Q: Which surface does this 68-residue minibinder cover? The target is the ferredoxin subunit of 3-phenylpropionate/cinnamic acid dioxygenase from Advenella kashmirensis.

Target: MLFACIVLPIHAAPLHIQNDVSACAAIQARAVSTQADLVLADIAIDSHKPVGDCGCLSALIQYHSEVSVGGSPQVLQSGLLAVKHSEEKRLVLATEPGLIADSPVSLRFSCAPPL

Starting binder: DEEEKREMRKIVRLIRELLKQGYSKEEILEILALLIEDPSVQVHENKNGSLTVILIDDKKVIARVEID

A: It covers several strands and nearby loops. The binder's second helix lies against the target's L60, L80 and L115, its first strand runs beside L76 to S78, and its other two strands cover L38 and R90. All structures and binding changes here come from computation, with nothing measured at the bench.

Q: Round 1 makes the binder substitutions L29I, in the second helix, and R64W, in the third strand. What happens?

A: The variant scores below the start. L29 originally rests on the target's L80, while R64 lies against L38 and hydrogen-bonds to the A36 backbone. A rigid indole may be a poor substitute for arginine's flexible reach, but the variant has no reliable placement, and either change could be responsible.

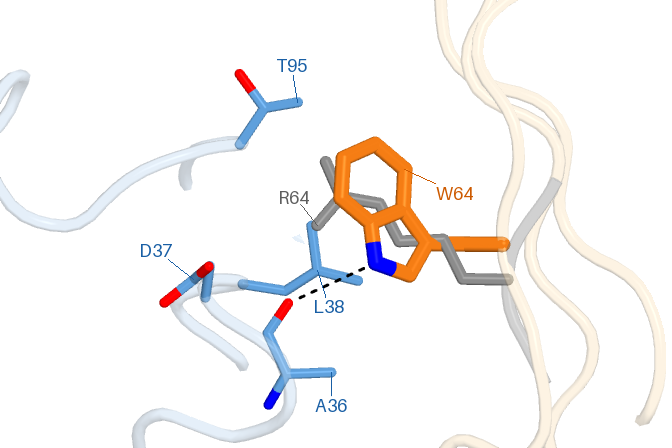
R64W near the target's A36, D37, L38 and T95, with the old side chain gray, the new one orange and target residues blue. Each close-up shows one of several predicted models, with close polar atoms joined by dashes; a bond that most other predictions lack is treated as absent in the text.

Q: What about E30D in that helix, with T52D in the second strand?

A: Predicted affinity falls. E30 originally packs against the target's L60 and L115, and T52 grazes T95. Aspartate offers less carbon and might bring its charge closer to those leucines, though the new binding geometry is uncertain.

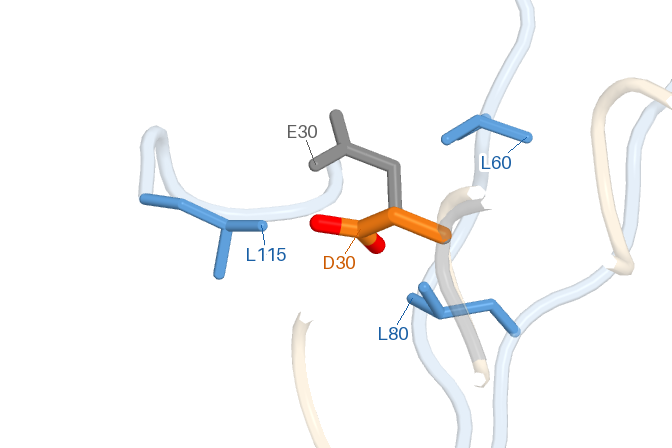
E30D, overlaid on the earlier design's pose, with the target's L60, L80 and L115.

Q: And L34S in the helix, with I56L in the second strand?

A: This also scores below the start, without a trustworthy pose. L34 normally meets the target's L60, and I56 leans on R90. Serine offers little to pack with, and leucine favors strands less than isoleucine, so both are plausible costs.

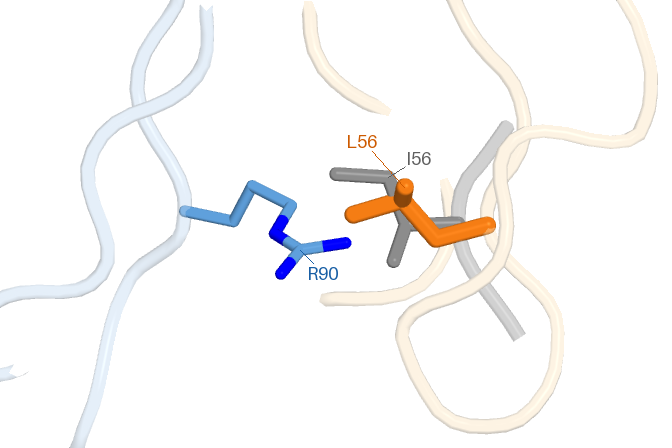
I56L beside the target's R90.

Q: Round 4 combines E45K in the first strand with K47A in the following loop. How does it do?

A: Predicted affinity rises, and this becomes the current lead. Both positions keep their backbone pairing, 45 with the target's S78 and 47 with L76. K45 adds a backbone hydrogen bond to Q77, while A47 still packs on L76 but gives up Q74. The strand may sit more snugly, though the two effects cannot be separated.

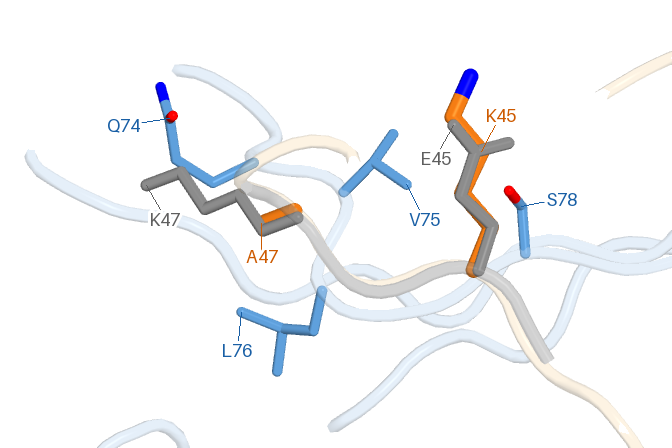
K47A and E45K with the target's Q74, V75, L76 and S78.

Q: What do L34F and R64E do to that lead?

A: They score below it, and the placement becomes uncertain. In the lead, L34 touches the target's L60, and R64 covers L38 while bonding to the backbones of A36 and T95. Glutamate cannot donate those bonds and might be repelled by the target's D37; phenylalanine could also fit poorly.

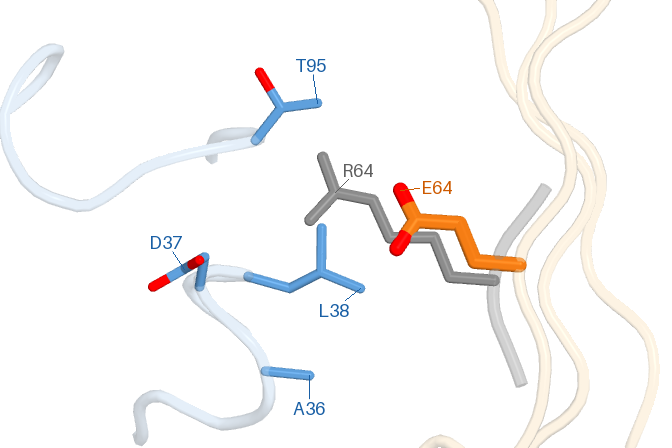
R64E among the target's A36, D37, L38 and T95.

Q: How about L29T with K45S?

A: Predicted affinity falls sharply, with no dependable pose. Threonine has less hydrophobic surface than L29 offers the target's L80. K45 bonds to Q77 and S78 through its backbone, which serine also has, so those contacts suggest no obvious penalty there.

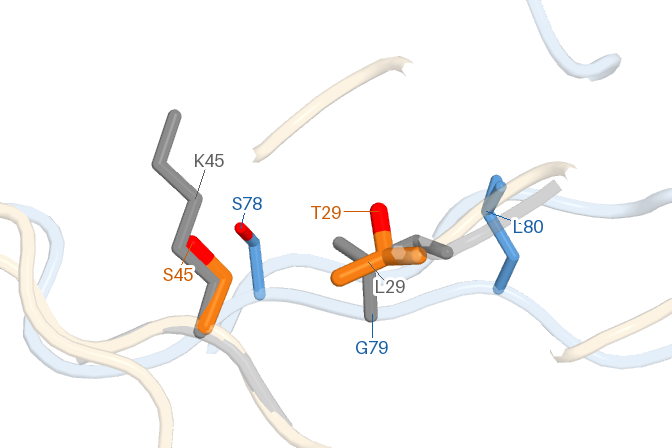
K45S and L29T with the target's S78, G79 and L80.

Q: And A33F in the helix, with V61H in the third strand?

A: The pair scores far below the lead. A33 normally sits against the target's L80, while V61 packs on A36 and L38 and bonds to Q35 through its backbone. Two rings replacing compact side chains could crowd the interface, but the model is too uncertain to show it.

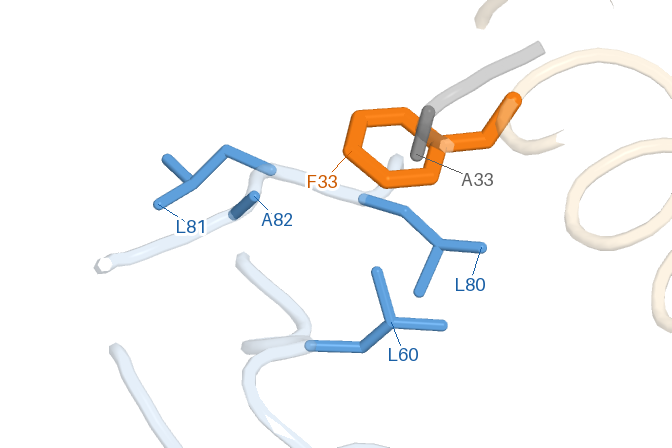
A33F near the target's L60, L80, L81 and A82.

Q: Round 8 brings H44S in the first strand and K60E in the third. What follows?

A: Predicted affinity rises sharply, giving a new lead. H44 had bonded to the target's Y63 and packed on Y63, L91 and V92; S44 instead touches and hydrogen-bonds to Q77. Position 60 only brushes Q35 and R90, before and after. Removing the ring may ease the fit, or glutamate may suit the positive R90, but the contacts do not explain so large a gain.

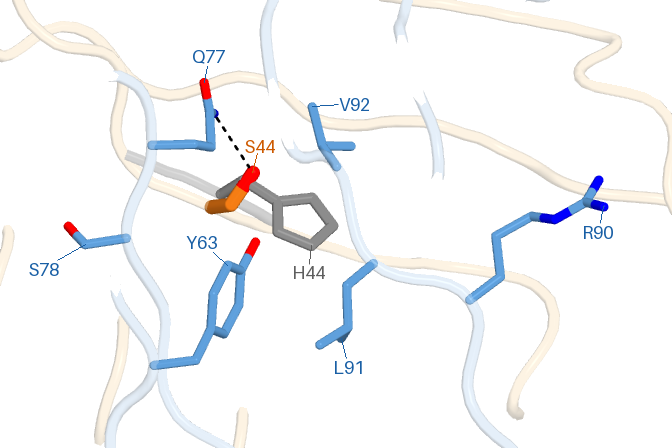
H44S with the target's Y63, Q77, S78, R90, L91 and V92.

Q: What about Q42V and S44Q, both in the first strand?

A: The variant scores above the lead and replaces it. Q44 trades Q77 for the target's Y63 and V92, packing on both and hydrogen-bonding to Y63 and the V92 backbone. V42 gives up glutamine's bond to the R90 backbone and only skims Y63 and R90, while K45 loses its Q77 bond. A long, flexible amide at 44 beside a compact, strand-favoring valine plausibly outweighs those losses.

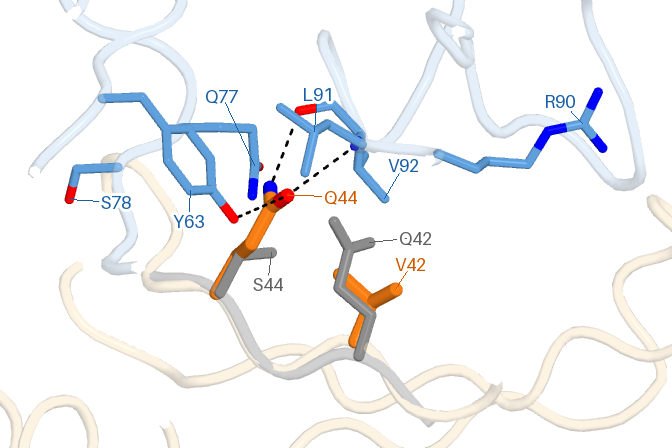
S44Q and Q42V with the target's Y63, Q77, S78, R90, L91 and V92.

Q: How does A33L fare with Q44S?

A: Predicted affinity falls. S44 returns to the target's Q77, abandoning Y63 and V92. L33 reaches beyond L80 to L81 and A82, while the binder's L34 loses L60. The result fits a preference for glutamine over serine at 44, although leucine may contribute.

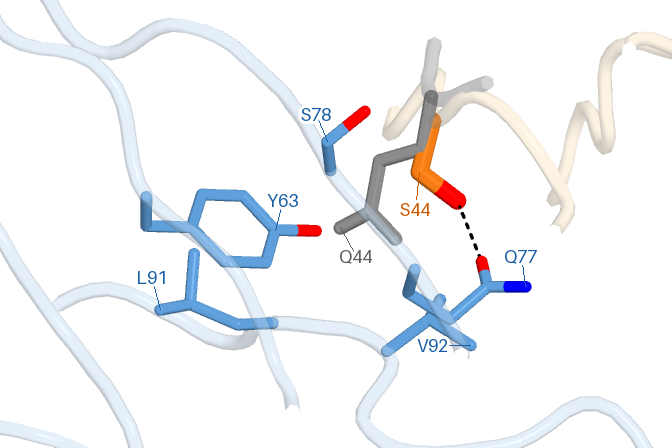
Q44S with the target's Y63, Q77, S78, L91 and V92.

Q: And K59G, in the loop before the third strand, with R64K?

A: The design scores level with the lead, which stays. G59 keeps the backbone bonds to the target's Q35 and R90, so the lysine side chain looks dispensable. K64 retains A36 and L38, and losing the T95 bond has no evident cost.

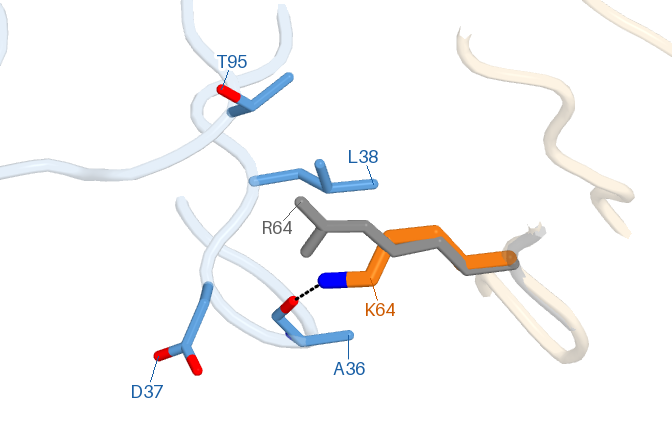
R64K with the target's A36, D37, L38 and T95.

Q: Round 12 pairs L32M in the helix with V42Q. What is the result?

A: It scores below the lead. Neither residue at 32 makes lasting contact with the target. Q42 regains the R90 backbone bond, but its neighbor Q44 loses its packing on Y63 and its bond to V92. The two glutamines may get in each other's way.

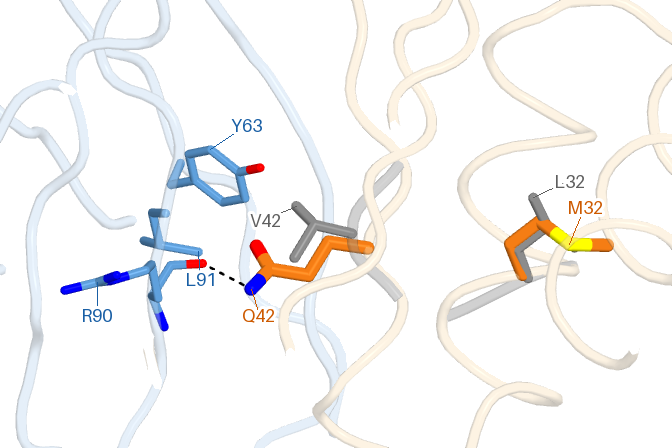
V42Q and L32M, with the target's Y63, R90 and L91.

Q: What about E27Q and L35A, both in the second helix?

A: Predicted affinity is essentially unchanged. Q27 rests on the target's L115 as E27 does, suggesting that the charge matters little. Position 35 has no steady partner on the target either way.

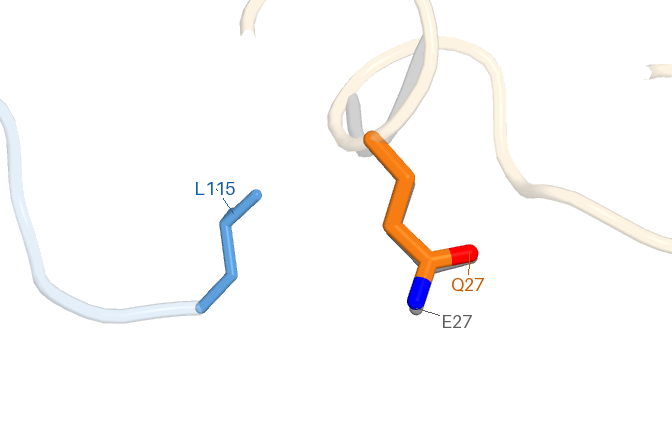
E27Q beside the target's L115.

Q: And V42Q together with R64K?

A: Predicted affinity falls. Q42 again bonds to the target's R90 backbone, and Q44 loses both its hydrogen bonds and its Y63 packing. K64 keeps A36 and L38 but drops T95, and the binder's E30 picks up L80. Since R64K is tolerated in round 11 and V42Q also accompanies the drop in round 12, V42Q is the likelier cause.

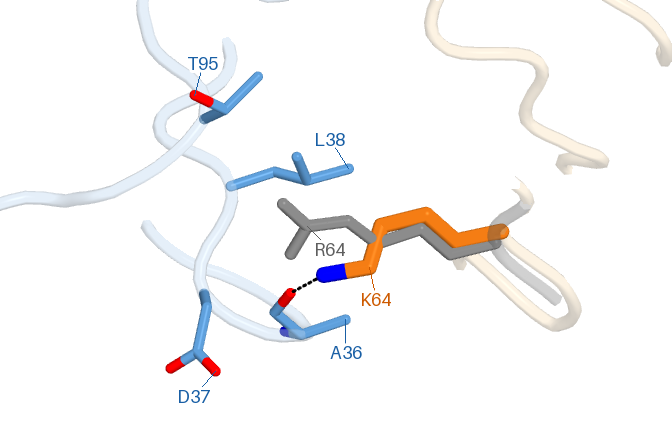
R64K near the target's A36, D37, L38 and T95.

Q: How do E30F in the helix and E66N in the third strand compare?

A: They score about even with the lead. F30 adds the target's L80 to L60 and L115, and the binder's A33 gains L60, but L29 loses L80. N66 gives up a faint touch on T95. The ring seems to redistribute the packing without improving it.

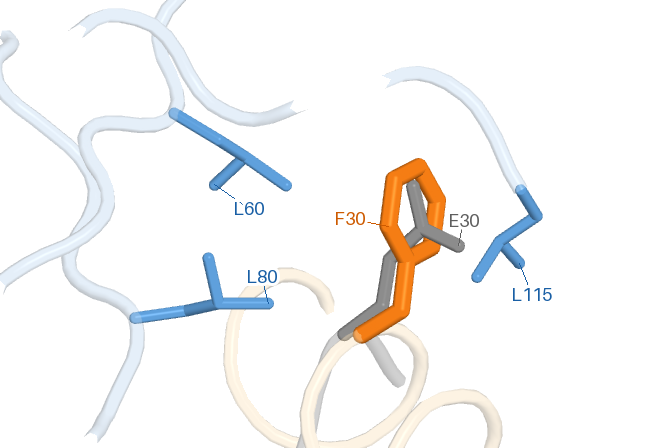
E30F among the target's L60, L80 and L115.

Q: What does E27Q do alongside K45R?

A: Predicted affinity holds steady. Q27 keeps the target's L115, and R45 keeps the pairing with S78, as expected for a contact made through the backbone.

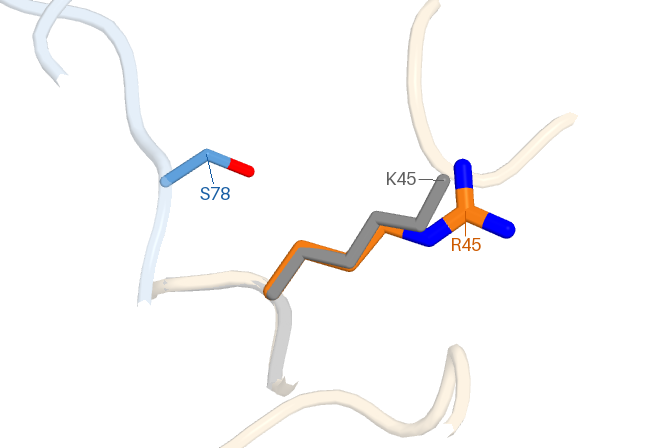
K45R beside the target's S78.

Q: And A33V with R64H?

A: This scores on a par with the lead. V33 adds the target's L60 and L81 to L80, and the binder's V61 gains L40, while L34 loses L60. H64 still covers L38 but makes neither backbone bond. Either those bonds are dispensable or the added packing compensates.

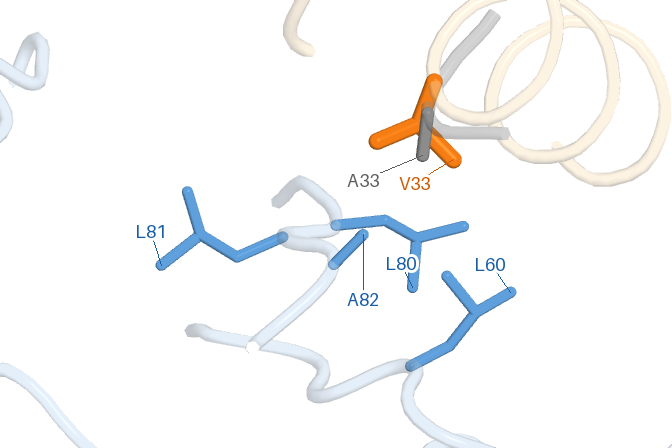
A33V with the target's L60, L80, L81 and A82.

Q: What about E26D and L34H in the second helix?

A: Predicted affinity stays about the same. E26 only grazes the target's L80 and L115, and D26 just L115. H34 packs on L60 as leucine does, while the binder's L29 loses L80. Position 34 can evidently hold a polar ring, so size alone is an unlikely explanation for round 5.

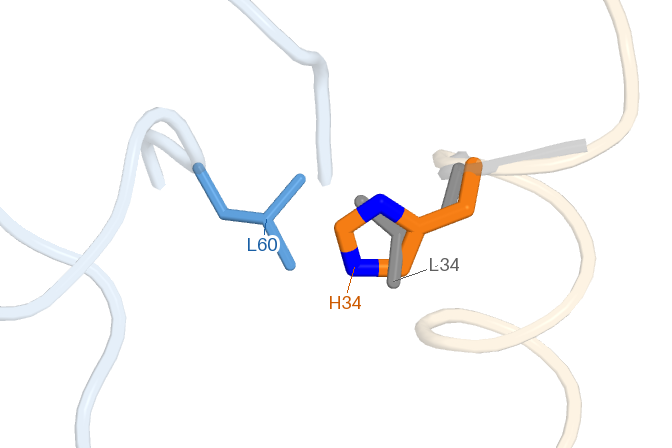
L34H beside the target's L60.

Q: Which design comes out best overall?

A: The lead from round 9, which carries Q42V, H44Q, E45K, K47A and K60E. It scores far above the start, and its interface is predicted with confidence.

Final binder: DEEEKREMRKIVRLIRELLKQGYSKEEILEILALLIEDPSVVVQKNANGSLTVILIDDKEVIARVEID

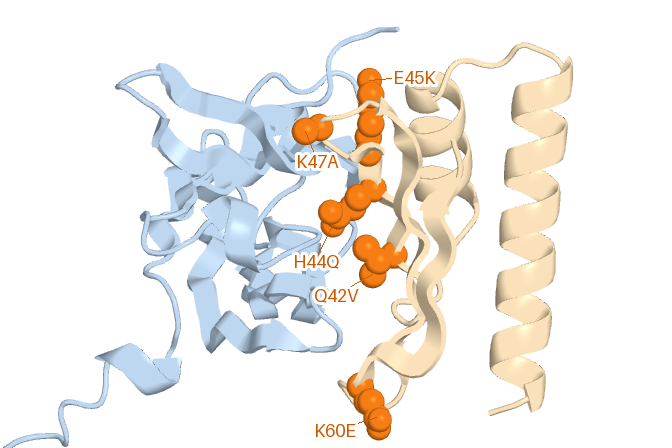
The final complex, with the target pale blue, the binder pale orange and side chains that differ from the start as orange spheres.

Q: What does this target want from a binder?

A: The predictions favor a first strand whose backbone at 45 and 47 pairs with the target's S78 and L76, with N46 bonding to Q77. Lysine or arginine serves at 45, and alanine suffices at 47. They favor glutamine at 44, reaching Y63 and V92, beside a compact valine at 42. Glutamate at 60 arrives with the largest gain, though its own share is unknown.

Over the target's L60, L80 and L115, the favored helix has leucine at 29, glutamate or phenylalanine at 30, alanine or valine at 33, and leucine or histidine at 34, while E37 forms a salt bridge with K84. The binder's I54, V61 and position 64 cover L38, with arginine, lysine or histidine tolerated at 64. I56 rests on R90, and the backbone at 59 and 61 holds Q35.

The best-supported thing to avoid is glutamine at 42 beside Q44. Side chains larger than valine at 33, shorter polar ones at 29, 30 or 34, histidine at 61, and tryptophan or glutamate at 64 also appear only in designs with lower predicted affinity, though always with a second substitution that may share the blame.